Residue swaps in a minibinder against a Tol system protein

The target was the periplasmic component of the Tol biopolymer transport system from Cyanobacteriota.

Target sequence: MRYSYLGLAIALFFTPLINACNSVTVNRGPGLLNSRYNDHDPVLSGDGKLVAFVSNRDGKSRIYIYSLEQKTLINLPGLDSASAIAQNPSLSYTGRYIAYISSLSGRPDLILYDRATGRSEFLTRGYRSWLRNPHISPDGRYIVFETSRRGQWDLEVLDRGPFVELDFPDGVPIANP

Starting minibinder: DEGVEFFPFFSSDDVATVIIRLPNGYVAMLRIELGDGETIVNVLQPFVGVSEAEADRIIEEAIEVAREARAERRAAQQ

The predicted pose of the binder on its target:
Amino acid sequence: MRYSYLGLAIALFFTPLINACNSVTVNRGPGLLNSRYNDHDPVLSGDGKLVAFVSNRDGKSRIYIYSLEQKTLINLPGLDSASAIAQNPSLSYTGRYIAYISSLSGRPDLILYDRATGRSEFLTRGYRSWLRNPHISPDGRYIVFETSRRGQWDLEVLDRGPFVELDFPDGVPIANP
Amino acid sequence: DEGVEFFPFFSSDDVATVIIRLPNGYVAMLRIELGDGETIVNVLQPFVGVSEAEADRIIEEAIEVAREARAERRAAQQ
């Protein structure tokens, strides 16, 4: 009975690939998520509905948000400076707050954009160290980031304070301090 | 399930982060390096609520999605 073992070997050689036409949705929404452009640093909102990323599709690195449910880019009025290069976005739970690094003339600043107001805030104005890789808390109050000290990268936590409007599903407005 | 959705984000011509939305509402994330003969997959955010066999099938499909999207990128850059 020499031939029984050959059947087993042939069966193990065949590895079928899943066909996309029956069980897969390939999202090809506006811009096809940048078929022609490089998109960097994709991050999810805590609720899994939004993707923030960096793209040079407008001639320089800018922050974009893509809605996974709507399959389209979200308008972000007031987020950008024409001269700044953006990187390292981070989203609060619903994506109300976007923390990112903005480099104007090679100097990085930690920026917070509030989608509810359409306004940006420089959180590290006057800061003397290099900084990168911000991570905002789900509620939007705390931001951890890496900061350079001569020859060393360390973590620092910025507390936006007790009067920050927390990122909740119902979108309570930011209270004035 | 037929509700699995793939969203590729290329950081270079050969490297993509693929975000995978499952019909159960959970999201997985893979980093896929498409080499000339070898594909490397790193799971950045794991699959939740699916069997190991289902996750493996979805990963194989994510690789094919990334290959198709890379081909479309290359054609658009011509």

All structures and outcomes came from comparing computed predictions, and none was measured.

1. The first mutant combined Asp1→Leu and Glu2→Lys in the binder's opening loop with Glu72→Arg in its helix. The starting design had no reliable placement on the target, so the old residues had no assignable contacts. The combination was predicted to be deleterious and was dropped. Placement stayed uncertain, leaving no structural explanation.

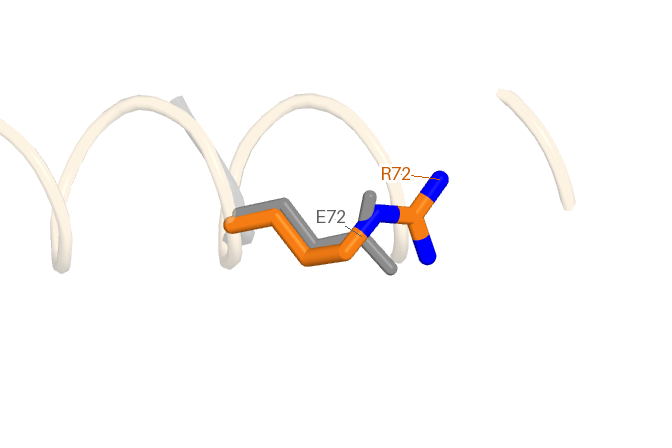
Glu72→Arg, with the old side chain gray and the new one orange; target residues, blue in close-ups, were too distant to draw. In every panel, a dashed line is a polar contact in that particular model; the text follows the consensus of the predictions, so the two can differ.

2. Val4→Asn in the opening loop, Phe9→Tyr in the first strand and Gln77→Trp in the helix also replaced residues without defined partners. Relative to the start, this mutant was predicted to be deleterious. It gave no dependable pose either, and the swaps could not be judged separately.

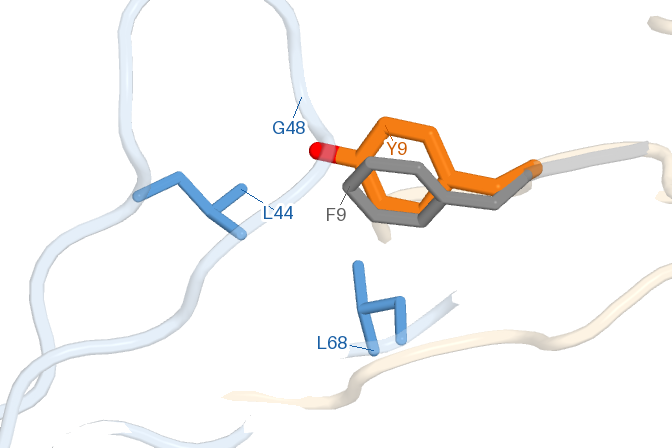
Phe9→Tyr, with target Leu44, Gly48 and Leu68.

3. Glu60→Gln removed a negative charge from a helix position with no known contacts. The swap was predicted to be deleterious, with no credible pose to suggest why. The starting sequence remained the best design so far.

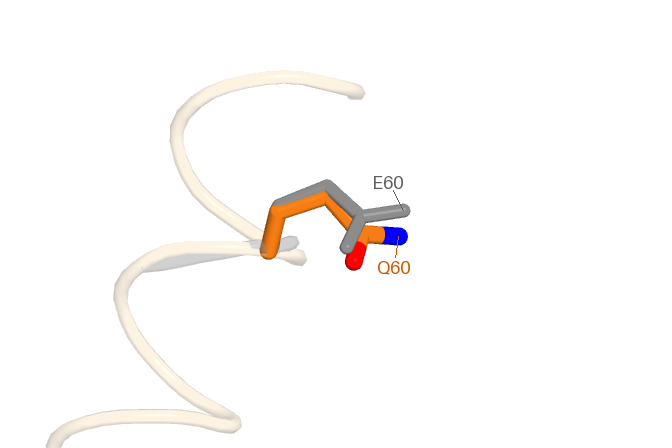
Glu60→Gln, with no target residue near enough to draw.

4. Pro8→Val and Phe9→Leu changed neighbours in the first strand, neither with an established partner. The pair was predicted to be strongly beneficial and was carried forward. A defined pose emerged, with Val8 making a backbone-to-backbone hydrogen bond to target Asn34 and Leu9 resting against target Asp39 and Phe53. Proline lacks a backbone NH and often interrupts strand pairing, so valine may have allowed the strand to engage, while leucine may have fitted better than a rigid ring. Neither swap was tested alone.

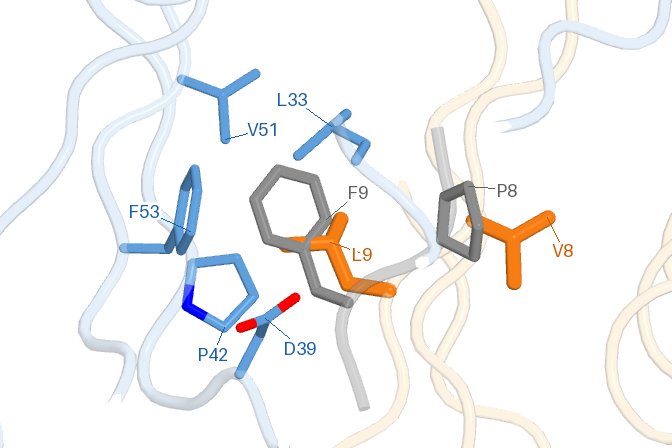
Pro8→Val and Phe9→Leu, with target Leu33, Asp39, Pro42, Val51 and Phe53.

5. Asn42→Asp added a charge in the fourth strand, where the asparagine had no persistent contact with the target. Against the best design so far, it was predicted to be strongly deleterious. The binder lost its defined pose. Direct contacts did not explain this, though the charge may have disturbed the binder's own sheet.

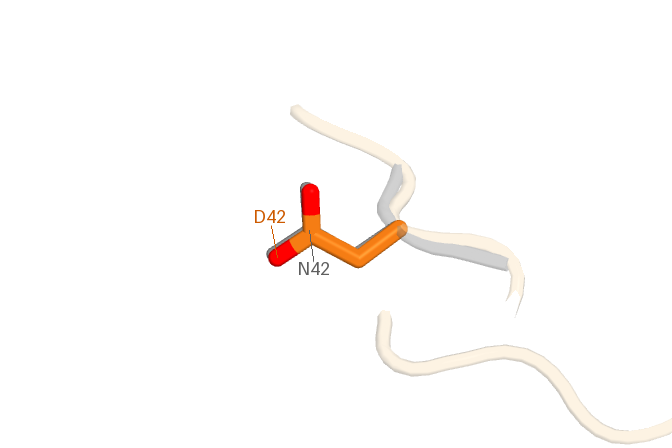
Asn42→Asp overlaid on the earlier pose, with no target residue in range.

6. Val27→Pro altered a binder loop residue that lay against target Leu44, Gly48 and Leu68. This swap was predicted to be beneficial and was kept. In a shifted pose, Pro27 touched only the first two of those partners, and binder Arg21 moved from target Glu69 to Leu68. Proline restricts backbone motion and may have held this loop in a suitable shape.

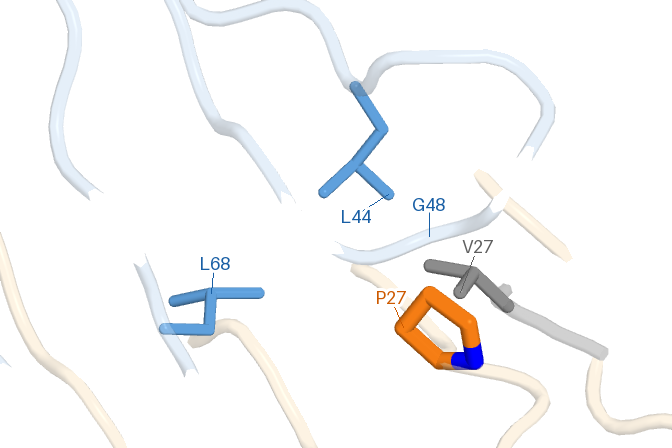
Val27→Pro, with target Leu44, Gly48 and Leu68.

7. Phe10→Ile replaced a first-strand residue whose backbone was hydrogen-bonded to that of target Asp39. The mutant was predicted to be strongly deleterious. That bond survived, but the binder moved and its Arg73 lost a hydrogen bond to the backbone of target Tyr37. The aromatic ring may therefore have helped position other parts of the binder.

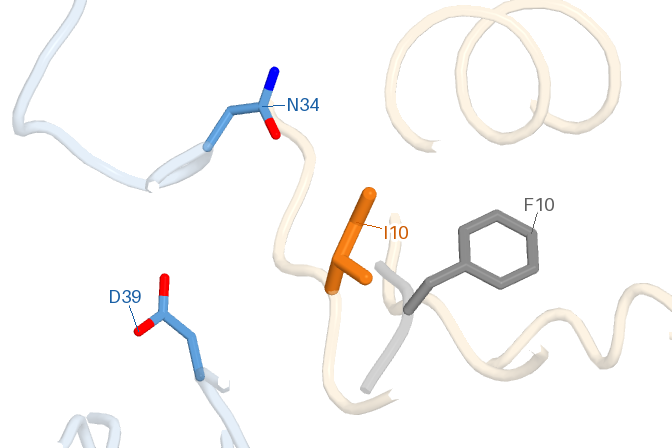
Phe10→Ile, with target Asn34 and Asp39.

8. Met29→Leu changed a third-strand side chain that nestled against target Pro42 and Leu44. The exchange was predicted to be strongly deleterious, and the binder could no longer be placed reliably. Both residues are hydrophobic, so shape probably mattered: branched leucine may have lacked methionine's reach and flexibility.

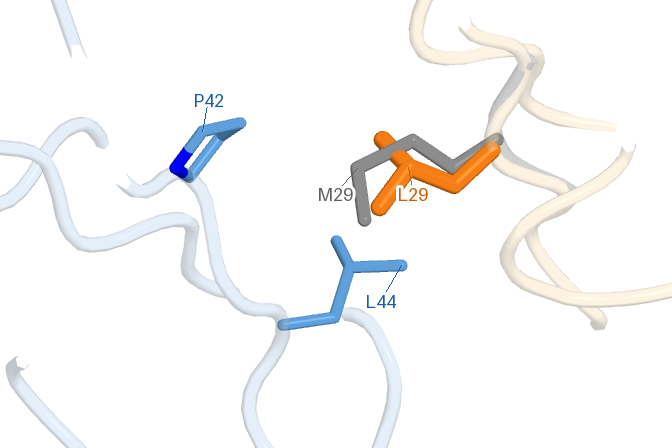
Met29→Leu overlaid on the earlier pose, with target Pro42 and Leu44.

9. Phe7→Tyr and Ser11→Asp in the first strand came with Gln77→Arg in the helix. Phe7 had sat among target Leu33, Tyr66, Leu68 and Lys71, Ser11 had touched target His40, and Gln77 had grazed target Arg36. Together the swaps were predicted to be strongly deleterious. As the pose shifted, Tyr7 lost the Lys71 contact, Asp11 hydrogen-bonded to His40, and Arg77 remained peripheral. A hydroxyl may have been unwelcome in the largely nonpolar patch around binder position 7, although no swap was isolated.

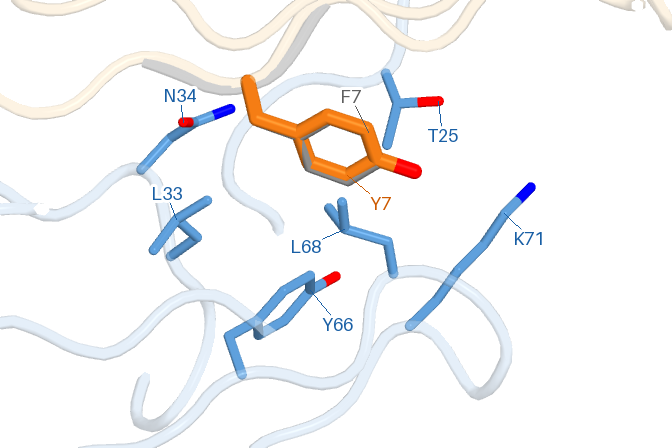
Phe7→Tyr, with target residues including Leu33, Tyr66, Leu68 and Lys71.

10. Ser11→Asn was paired with Arg73→Leu. The serine had contacted target His40, while the arginine had reached from the helix to hydrogen-bond with target Asn38 and the Tyr37 backbone. This mutant was predicted to be strongly deleterious. No trustworthy pose remained. Leucine's side chain cannot form those bonds, a plausible cause, though Asn11 may have contributed.

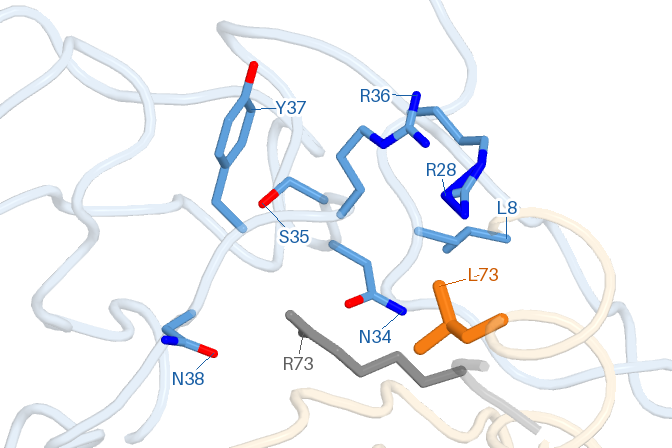
Arg73→Leu, with target residues including Arg36, Tyr37 and Asn38.

11. Phe7→Ile and Arg73→Phe replaced the ring beside target Leu33, Tyr66, Leu68 and Lys71 and the hydrogen-bond donor to target Tyr37 and Asn38. The pair was predicted to be strongly deleterious, leaving the binder's placement unresolved. Isoleucine offers less packing surface and a phenyl ring cannot donate arginine's hydrogen bonds, so either loss could have been responsible.

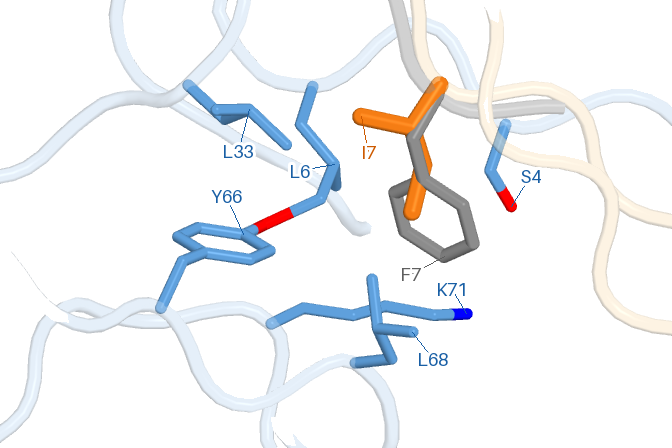
Phe7→Ile overlaid on the earlier pose, with target residues including Leu33, Tyr66, Leu68 and Lys71.

12. Ala69→Val enlarged a helix residue that only brushed target Asn34. It was predicted to be deleterious. The pose changed, with Val69 skimming target Arg28 instead. Binder Val8 lost its backbone bond to target Asn34, and binder Leu9 lost a contact with target Pro42. The extra bulk may have nudged the first strand out of position.

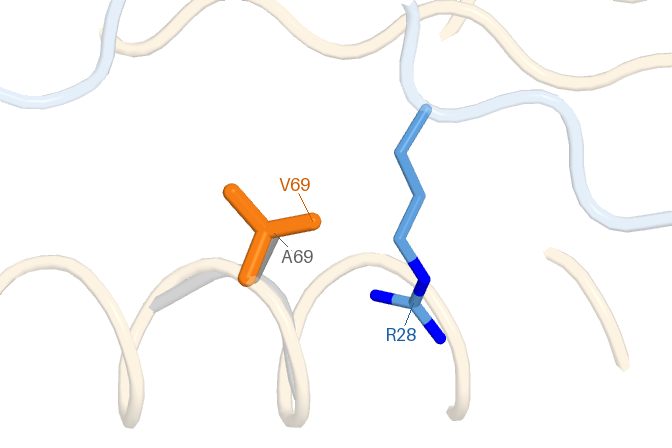
Ala69→Val, with target Arg28.

13. Val41→Pro in the fourth strand was combined with Glu54→Arg and Glu60→Gln in the helix. None of the old residues touched the target consistently. The trio was predicted to be beneficial and gave the new best design so far. The new residues made no lasting contacts either, but the pose adjusted: binder Phe6, Arg21 and Tyr26 gained contacts with target Val24, Glu69 and Leu44, respectively, while binder Met29 left Leu44. The effect was presumably indirect, through shape or charge. Glu60→Gln had been unfavorable alone in the starting design, and its role here could not be separated.

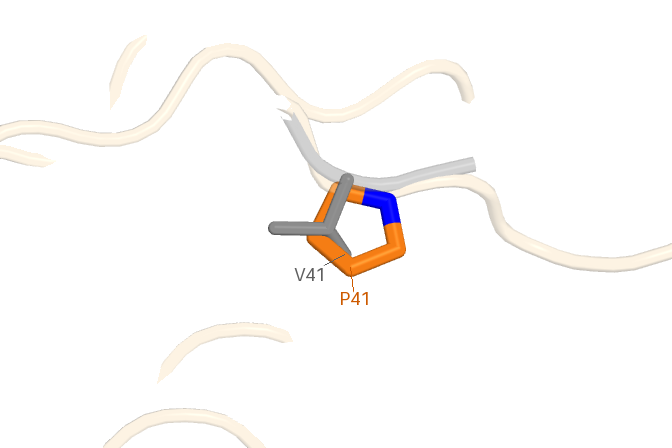
Val41→Pro, with no target residue close enough to show.

14. Gln45→Phe put an aromatic ring on the fourth strand, where glutamine had leaned on target Leu44. The swap was predicted to be deleterious. Phe45 kept that contact, binder Met29 regained it, and binder Arg21 formed a salt bridge with target Glu69. However, binder Tyr26 lost its packing against target Leu44 and Gly46 and its hydrogen bond to the Ser45 backbone. The ring may have displaced Tyr26, at a cost that outweighed the gains.

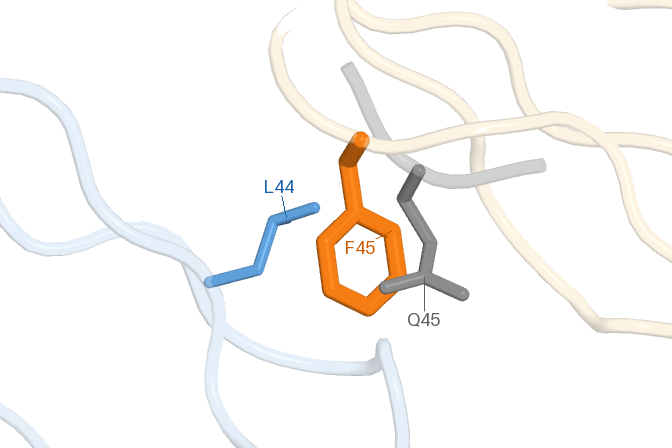
Gln45→Phe, with target Leu44.

15. Ile19→Met in the second strand accompanied Pro27→Tyr and Glu72→Gln. Ile19 had touched target Val51 and Leu68, Pro27 by now lay against target Leu44, Gly48 and Leu68, and Glu72 had formed a salt bridge with target Arg28. This set was predicted to be strongly deleterious. No dependable pose was found. Poorer packing, a loosened loop or the lost charge pair could each have contributed.

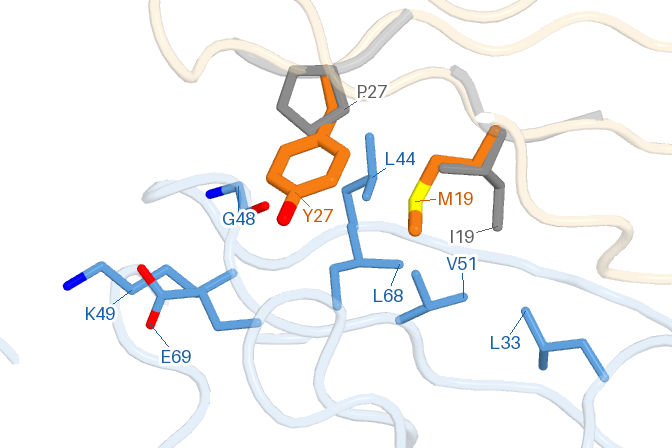
Pro27→Tyr and Ile19→Met overlaid on the earlier pose, with target residues including Leu44, Gly48, Val51 and Leu68.

16. Val8→Leu and Glu72→Phe changed the strand residue bonded to the backbone of target Asn34 and the helix residue paired with target Arg28. The mutant was predicted to be deleterious. Leu8 lost the backbone bond and only lightly touched target Val26 and Leu33, while Phe72 lay against Arg28 with no charge to offer. Nonpolar contact apparently did not make up for the two polar interactions.

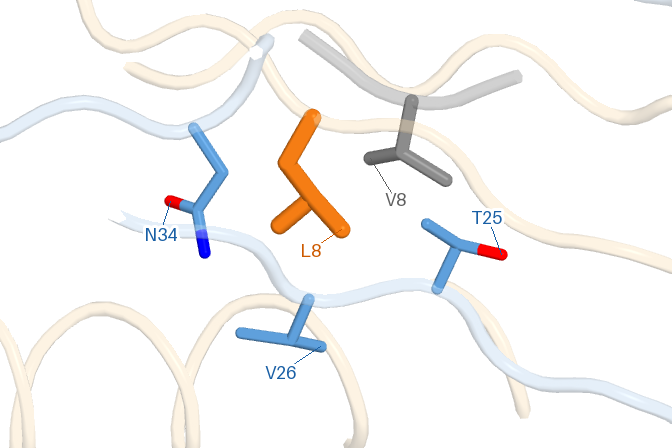
Val8→Leu, with target Thr25, Val26 and Asn34.

The best design overall was mutant 13, carrying Pro8→Val, Phe9→Leu, Val27→Pro, Val41→Pro, Glu54→Arg and Glu60→Gln. Together these swaps were predicted to be strongly beneficial relative to the start, and the interface was modelled with confidence.

Final minibinder: DEGVEFFVLFSSDDVATVIIRLPNGYPAMLRIELGDGETIPNVLQPFVGVSEARADRIIQEAIEVAREARAERRAAQQ

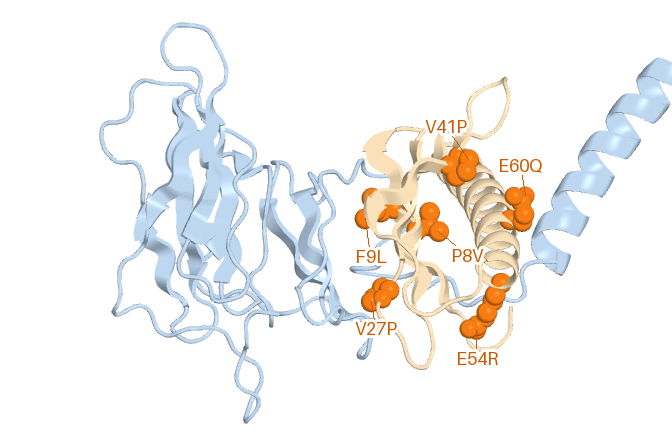
The final complex, with the target pale blue, the binder pale orange and the side chains that differ from the start as orange spheres.

For this target, the predictions favored a binder whose first strand bonded through its backbone at positions 8 and 10 to target Asn34 and Asp39. Valine at 8 and leucine at 9 were favored as a pair, with Leu9 covering target Leu33, Pro42 and Phe53. The preferred strand also kept phenylalanine at 10, a plain aromatic ring at 7 beside target Tyr66 and Leu68, and a small serine at 11 beside target His40.

Beyond that strand, the favored design placed hydrophobic Ile19 against target Val51 and Leu68, flexible Met29 against target Pro42, and Tyr26 and rigid Pro27 along the target loop from Leu44 to Gly48. Its helix supplied an acid at 72 for target Arg28 and a long hydrogen-bond donor at 73 for target Tyr37 and Asn38. Binder positions 7, 11, 19, 72 and 73 were changed only in combination, so their individual needs were less certain. The single swaps argued against branched aliphatic replacements at binder positions 10 and 29, aspartate at 42, and added bulk at 45 or 69.